Designing a minibinder for a bacterial rhodanese domain-containing protein

The starting design is a 65-residue helical minibinder that lays its second and third helices against a bacterial rhodanese domain-containing protein. Structures and outcomes alike are computed, not measured, with binding changes taken from how a structure prediction model scores each interface.

Target sequence: MVARKTIDELLAQARAGLVRVGPHEARDAIRGGALLIDIRSESQRAADGIVPDAIWFARNVLEWRCDPSCEARDDRVGGLERRLIVMCDAGYQSSLGAATLQQLGFASATDLVGGFQAWRAAGLQVAALVETSETR

Starting design: NNEEEMKQKTIRKFKEFIEELKEKGAKEENIKFATDVLEHAIKQDADYMKTEFLYKEAKEYIESQ

Computed backbone of the complex, before any changes:
Amino acid sequence: MVARKTIDELLAQARAGLVRVGPHEARDAIRGGALLIDIRSESQRAADGIVPDAIWFARNVLEWRCDPSCEARDDRVGGLERRLIVMCDAGYQSSLGAATLQQLGFASATDLVGGFQAWRAAGLQVAALVETSETR
Amino acid sequence: NNEEEMKQKTIRKFKEFIEELKEKGAKEENIKFATDVLEHAIKQDADYMKTEFLYKEAKEYIESQ
């Protein structure tokens, strides 16, 4: 029988290597050159809006859009030294994603505590999702 | 209904956590973070699951610092 882990154990494992940031820390980091990556679904973005300074990679393609070895890599990601801050809706999926990005070599990758909801709760800038001009 | 009762219980726990932070003199930014998240969840009428996720997220982050 294969030993299993709970989702809480996997989150704790992922978070052990992360220096997670709250909304104001994330905003300051972006001003200093960090990249905020929104991994929420299209429906969440349509319903709740977006962070204007973030780029969007759906969760299911995040790693391929970031990994330097991938043909699908997005040049906006930059080099392995760049600080990537992953943002999901409430701060859970993003911890798993950020830990994986560290395994790809983004040693400073982390995620936003409380996700988009905490960002909005802090009164930081949001915008409506514009139609097809948005890139993935 | 049962989900609404669970949501209200979570809101009470979140409020109690914030009061605990104030009583022990926690950092002002932590009190503000937790307060902003709770008020946002209430204002948006978040469902039970979202409210519980946000409560646990705030508590874990603040207690891990």
């Amino acid at each position: 029988m294969v030993a299993r882990k709970t989702i809480d154990e996997l989150l704790a494992q992922a978070r052990a290597g992360l220096v997670r940031v709250g909304p104001h820390e994330a905003r300051d980091a972006i001003r200093g050159g960090a990249l905020l990556i929104d991994i929420r679904s299209e429906s969440q973005r349509a319903a709740d809006g977006i962070v204007p300074d973030a780029i969007w990679f759906a969760r299911n393609v995040l790693e391929w859009r970031c990994d330097p070895s991938c043909e699908a890599r997005d040049d906006r990601v930059g080099g392995l030294e760049r600080r990537l801050i992953v943002m999901c809706d409430a701060g859970y999926q993003s911890s798993l994603g950020a830990a994986t990005l560290q395994q790809l070599g983004f040693a400073s990758a982390t995620d936003l505590v409380g996700g988009f909801q905490a960002w909005r709760a802090a009164g930081l800038q949001v915008a409506a999702l514009v139609e097809t001009s948005e890139t993935r | 209904n049962n989900e609404e009762e669970m949501k209200q219980k979570t809101i009470r726990k979140f409020k109690e956590f914030i009061e605990e932070l104030k009583e022990k003199g926690a950092k002002e930014e932590n009190i503000k973070f937790a307060t902003d998240v709770l008020e946002h969840a209430i204002k948006q009428d978040a469902d039970y699951m979202k409210t519980e996720f946000l409560y646990k997220e705030a508590k874990e982050y603040i207690e891990s610092q």

On binder helix 2, Phe33, Asp36, Val37 and His40 cover target Pro23, Val113 and the helix spanning Gln117 to Ala121. On helix 3, Lys50 pairs with target Asp89, Phe53 rests on target Tyr92, and Leu54 lies against target Ala90 and Gln117. Binder Glu57 forms salt bridges with target Arg15 and Arg20, Glu60 also pairs with Arg15, and Tyr61 reaches target Glu25 and Val113.

Each design is made from, and compared with, the best design so far. Substitutions always refer to the binder.

1. What does Ala46Leu do in the loop between helices 2 and 3? Prediction: It is superior by the score and is carried forward. Alanine makes no lasting contact, whereas the longer leucine reaches target Gln117. The added packing plausibly outweighs the loss of two backbone hydrogen bonds to target Tyr92.

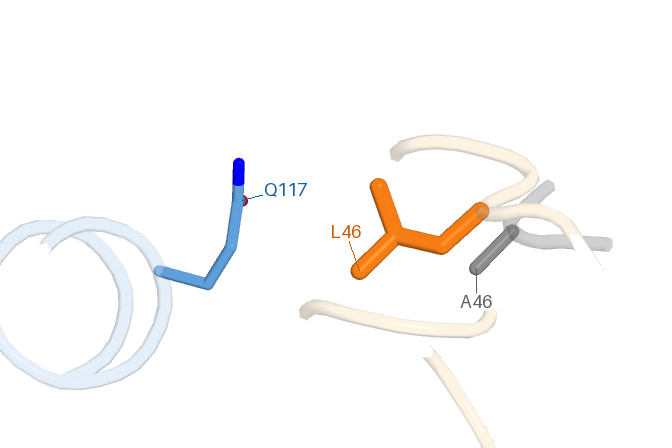
Ala46Leu beside target Gln117, with the old side chain gray, the new one orange and target residues blue. These views use one predicted model apiece and draw its polar contacts as dashes; only those that persist from model to model count as bonds in the text.

2. How does Phe33Lys/Lys50Glu/Phe53His/Glu57Lys fare? Prediction: The predicted loss is large, and the model cannot place the binder reliably. Two charges are reversed, at positions that faced target Asp89 and the target's Arg15 and Arg20. Repulsion is a likely cause, though both phenylalanines that supplied packing are also gone.

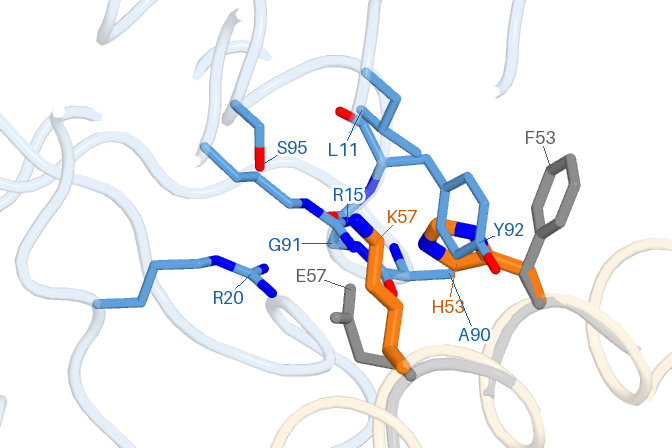
Glu57Lys and Phe53His overlaid on the earlier pose, near target Arg15, Arg20 and Tyr92.

3. What follows from Leu46Ser/Leu54Trp/Glu57Ser/Glu60Tyr? Prediction: It is computed to be highly unfavorable, with no dependable binding geometry. Both acids that paired with target Arg15 disappear, as does the leucine at 46. Tryptophan may also be too bulky for the space Leu54 fills beside target Ala90, Gly114 and Gln117.

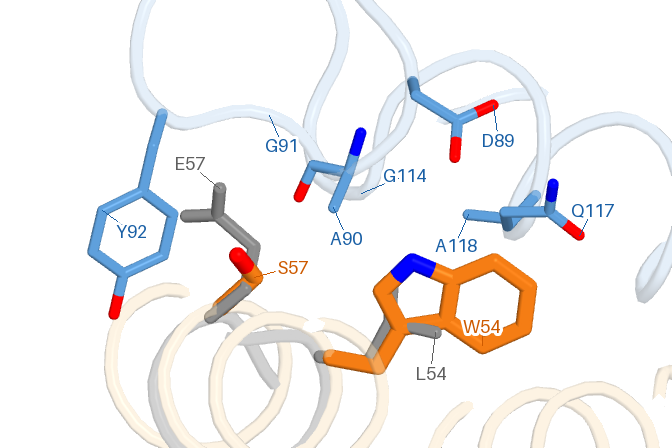
Glu57Ser and Leu54Trp overlaid on the earlier pose, near target Ala90, Tyr92, Gly114 and Gln117.

4. What is the effect of Phe33Tyr/Val37Ala/His40Tyr/Lys56Tyr? Prediction: The design is far inferior by the score, and its placement is uncertain. The salt-bridging residues remain, so they appear insufficient on their own. Shrinking Val37 over target Ala118 while enlarging His40 beside target Gln117 may spoil the fit of helix 2, but no substitution is isolated.

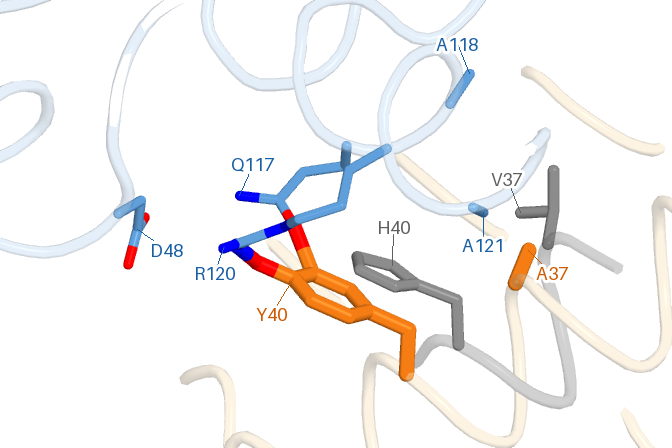
His40Tyr and Val37Ala with target Gln117, Ala118, Arg120 and Ala121.

5. How does Phe33Ser/Val37Ile/Phe53His/Glu57Met compare? Prediction: It is predicted to diminish binding sharply, and no trustworthy pose emerges. Methionine is roughly as long as glutamate but has no charge to offer target Arg15 and Arg20. Replacing both phenylalanines with polar residues may add to the cost.

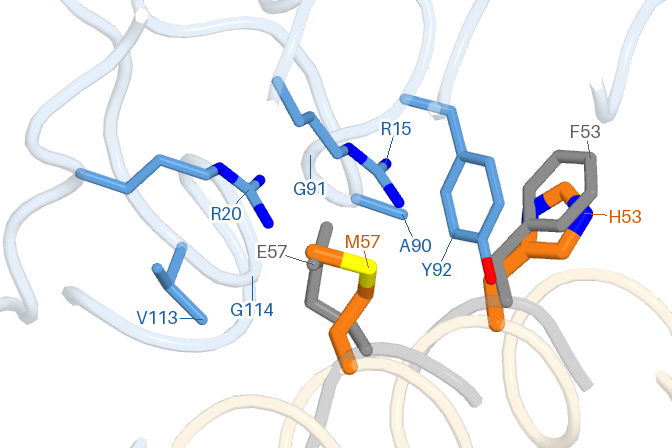
Glu57Met and Phe53His with target Arg15, Arg20, Gly91 and Tyr92.

6. What happens with Phe33Met/His40Leu/Lys50Arg/Glu60Tyr? Prediction: This is a large predicted loss. Met33 loses hold of target Pro23 and Val113, Leu40 packs but cannot hydrogen-bond to target Gln117, and Tyr60 only leans on target Arg15 where glutamate made a salt bridge. Arg50 pairs with target Asp48 as well as Asp89, but sits near the like charge of target Arg120. Any of these could contribute.

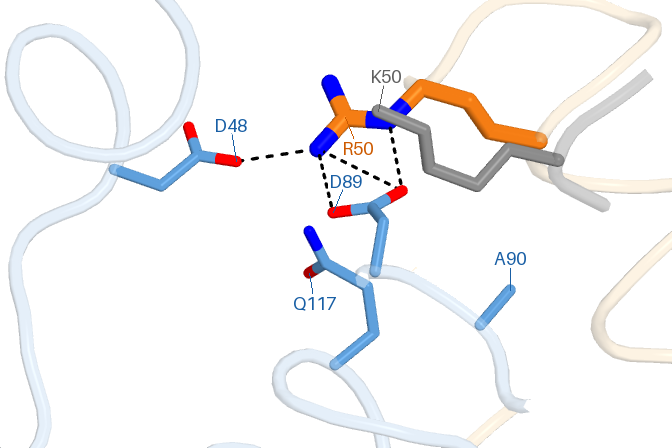
Lys50Arg with target Asp48, Asp89, Ala90 and Gln117.

7. What does Gln44Glu/Asp45Asn/Glu57Asp bring? Prediction: It is computed to be favorable and becomes the best design so far. At position 44 on helix 2, a glancing contact with target Arg120 becomes a salt bridge. The shorter Asp57 still pairs with target Arg15 and Arg20, and position 45 stays off the target. The new charge pair is a plausible source of the gain, though it is not tested alone.

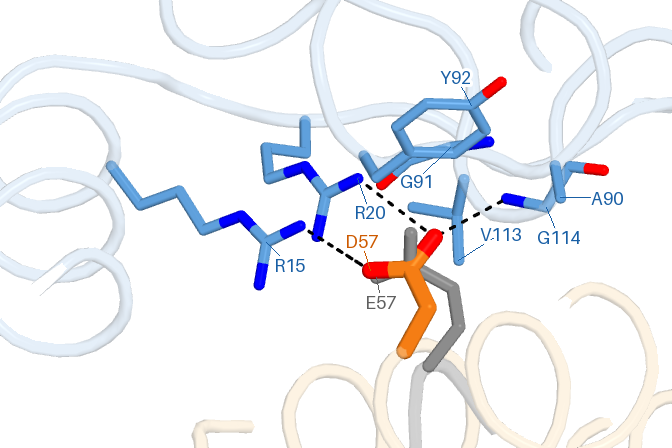
Glu57Asp with target Arg15, Arg20, Gly91 and Gly114.

8. What does Leu54Arg do on helix 3? Prediction: The design is markedly inferior by the score, and the model no longer settles on a pose. Leucine fits against target Ala90, Gly114 and Gln117. This single substitution suggests that the spot needs a compact nonpolar group and has little room for a long, charged one.

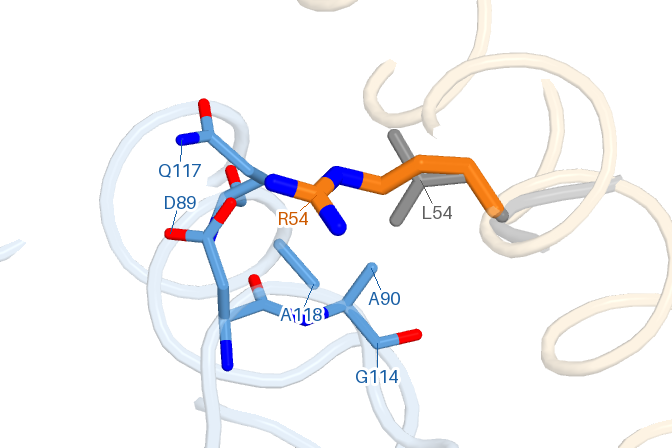
Leu54Arg overlaid on the earlier pose, near target Ala90, Gly114 and Gln117.

9. How does Lys32Gln/Phe33Leu/His40Phe/Ala58Val fare? Prediction: The score is essentially unchanged, and the design is not kept. Leu33 retains only target Pro23, while Phe40 covers target Arg120 and Ala121 without histidine's hydrogen bond to Gln117. Val58 grazes target Val113, and position 32 stays clear. Binder Glu44 also loses its salt bridge, so either that pair is dispensable here or something offsets it.

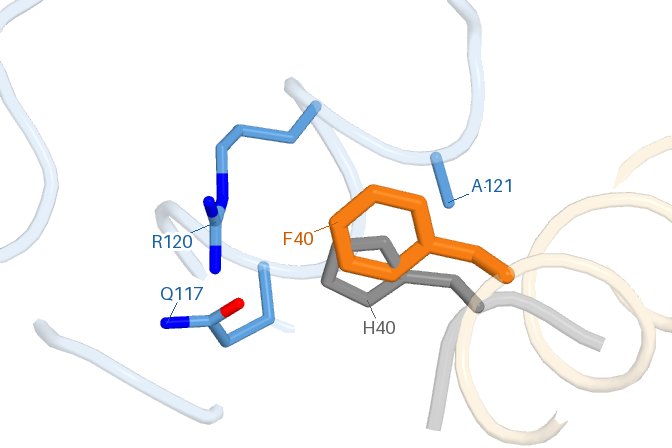
His40Phe with target Gln117, Arg120 and Ala121.

10. What follows from Asp36Leu on helix 2? Prediction: It is computed to be unfavorable. Aspartate rests against target Ala121, which leucine only skims, and a new contact between binder Lys56 and target Tyr92 does not compensate. A short polar side chain may suit this spot better, even beside a nonpolar partner.

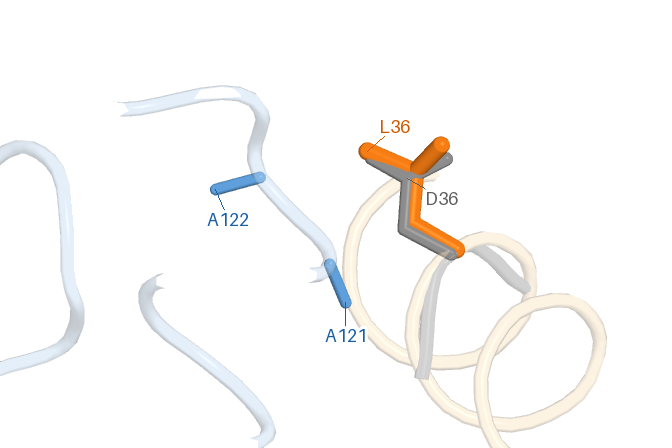
Asp36Leu with target Ala121 and Ala122.

11. What is the effect of Phe33Ile on helix 2? Prediction: It is about neutral by the score and is not adopted. Phenylalanine spans target Pro23, Val113 and Ala118, whereas isoleucine just brushes Gly22 and Pro23. Binder Glu29 also comes near the like-charged target Glu25. The ring's broad contact therefore seems to contribute little.

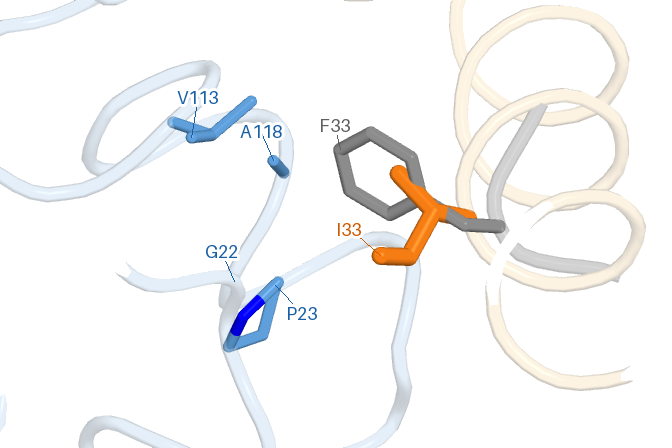
Phe33Ile with target Gly22, Pro23, Val113 and Ala118.

12. How does Phe33Leu/Val37Lys/Lys50Arg/Asp57Leu compare? Prediction: A steep predicted loss leaves the binder without a convincing placement. Leucine at 57 cannot pair with target Arg15 and Arg20, and lysine at 37 brings a charge to the nonpolar contact with target Ala118. Both are likelier causes than Leu33, which design 9 accommodates.

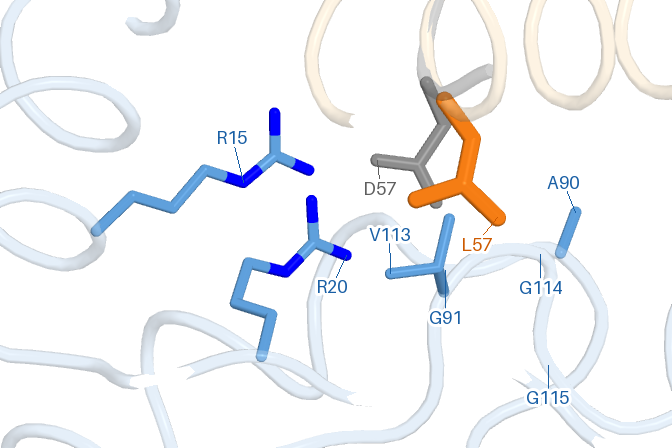
Asp57Leu overlaid on the earlier pose, near target Arg15, Arg20 and Gly114.

13. What happens with Lys50Arg/Phe53Val/Tyr61Lys? Prediction: It is predicted to diminish binding greatly. Arg50 adds a salt bridge to target Asp48 but leaves Gln117. Val53 still touches target Ala90 and Tyr92, with a smaller surface. Lys61 keeps target Val113 but gives up tyrosine's packing on Arg20 and hydrogen bond to Glu25. Losing two aromatic rings may matter more than gaining a charge pair.

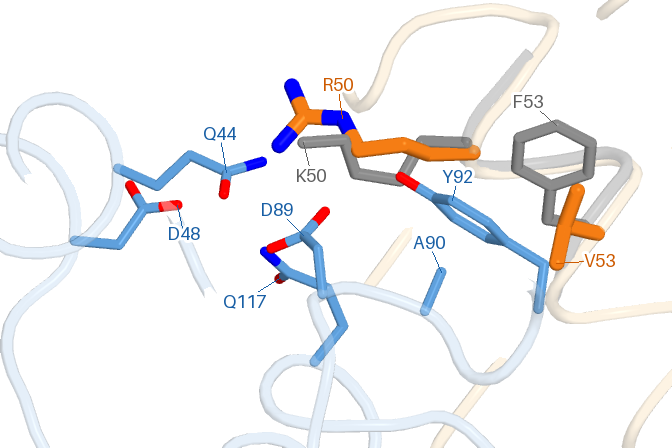
Lys50Arg and Phe53Val with target Asp48, Asp89, Ala90 and Tyr92.

14. What does Lys9Arg/Phe33Leu/Asp57Glu/Ala58Val bring? Prediction: It is predicted to boost binding, and all four substitutions are carried forward. Glu57 keeps both arginine salt bridges and adds packing on target Tyr92, Val113 and Gly114. Backbone hydrogen bonds from binder positions 53 and 57 to Tyr92 return. Leu33 touches only target Pro23, and Arg9 and Val58 make no lasting contact. Glutamate's longer reach is a reasonable explanation, although no variant isolates it.

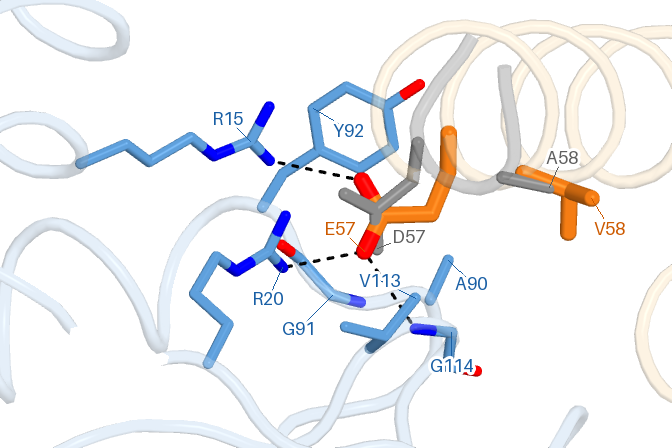
Asp57Glu and Ala58Val with target Arg15, Arg20, Tyr92, Val113 and Gly114.

15. How does Asp36Gly/Val37Leu/Lys50Arg/Glu57Asp fare? Prediction: It is inferior by the score. Gly36 gives up most contact with target Ala121 and Ala122, and Asp57 loses target Tyr92 and Val113. Leu37 still meets target Ala118, and Arg50 again trades target Gln117 for Asp48. Binder Leu33 and Glu44 also lose contacts, so the cost may be spread widely, despite a new salt bridge from binder Lys56 to target Asp8.

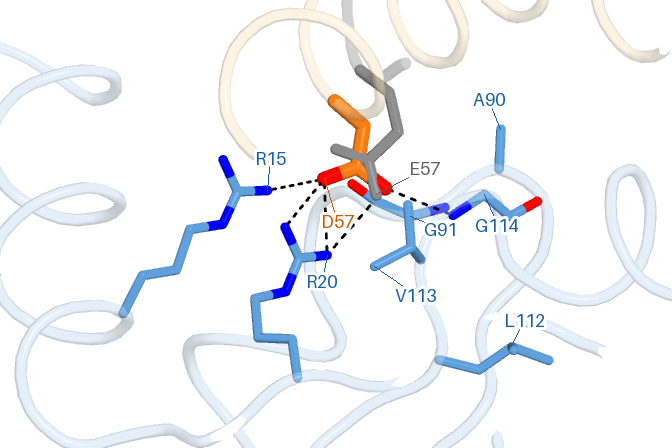
Glu57Asp with target Arg15, Arg20, Val113 and Gly114.

16. What follows from Arg9Lys/Leu33Phe/Leu46Asp? Prediction: It is computed to be strongly unfavorable. Phe33 regains target Val113 and Ala118, and position 9 remains off the interface. Asp46 loses leucine's light touch on target Gln117, while binder His40 shifts its hydrogen bond from Gln117 to Arg120. The other two substitutions restore earlier residues, so Asp46 is the main suspect, though the contacts hardly explain so large a drop.

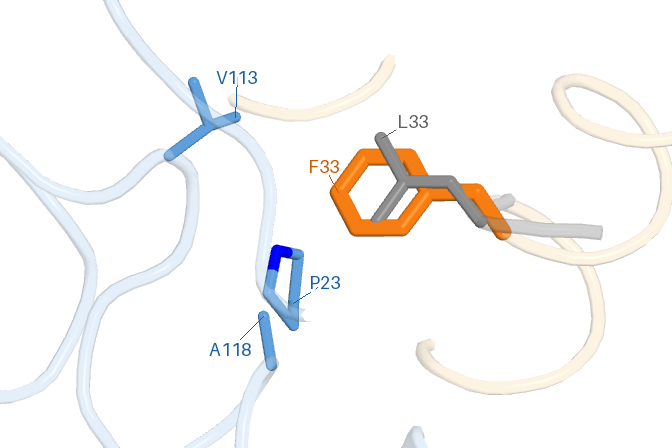
Leu33Phe with target Pro23, Val113 and Ala118.

17. What does Glu44Asp do on helix 2? Prediction: The score stays about level, and Glu44 is retained. Aspartate keeps the salt bridge to target Arg120 without glutamate's additional packing, suggesting that side-chain length matters little here.

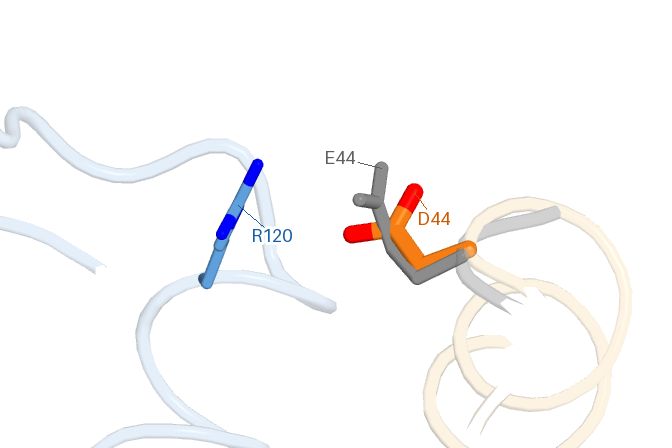
Glu44Asp with target Arg120.

The best design overall is design 14, which is far superior to the start by the score and has a confidently modelled interface. It carries Lys9Arg/Phe33Leu/Gln44Glu/Asp45Asn/Ala46Leu/Ala58Val.

Final design: NNEEEMKQRTIRKFKEFIEELKEKGAKEENIKLATDVLEHAIKENLDYMKTEFLYKEVKEYIESQ

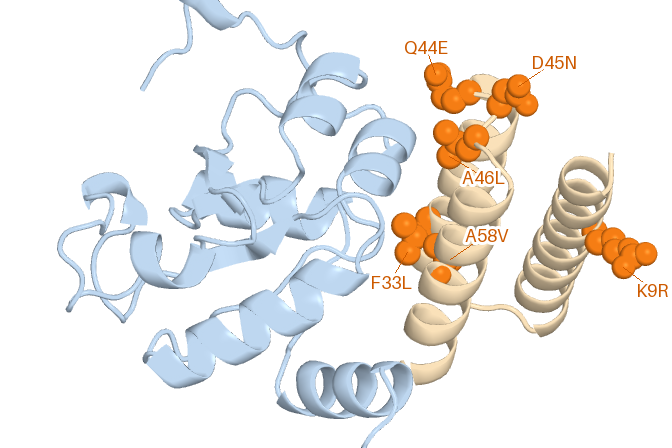
The final complex, with the target pale blue, the binder pale orange and side chains that differ from the start as orange spheres.

The predictions favor a binder that offers acids to this target's arginines. Position 57 faces target Arg15 and Arg20, and glutamate there makes more contacts than aspartate. Binder Glu60 supports it at Arg15, while either acid at 44 meets target Arg120. Lysine at 50 answers target Asp89.

The predictions also favor close packing between those charges: binder Leu54 against target Ala90 and Gln117, Val37 on Ala118, Asp36 on Ala121, and leucine at 46 near Gln117. The aromatic rings at 53 and 61 are worth keeping, on evidence from combined substitutions. Position 33 accepts phenylalanine, leucine or isoleucine, and position 40 accepts histidine or, in one combination, phenylalanine.

The clearest things to avoid are arginine at 54 and leucine at 36, each a predicted loss on its own. A nonacidic residue at 57, arginine at 50 and aspartate at 46 appear only in designs with predicted losses, though always alongside other substitutions.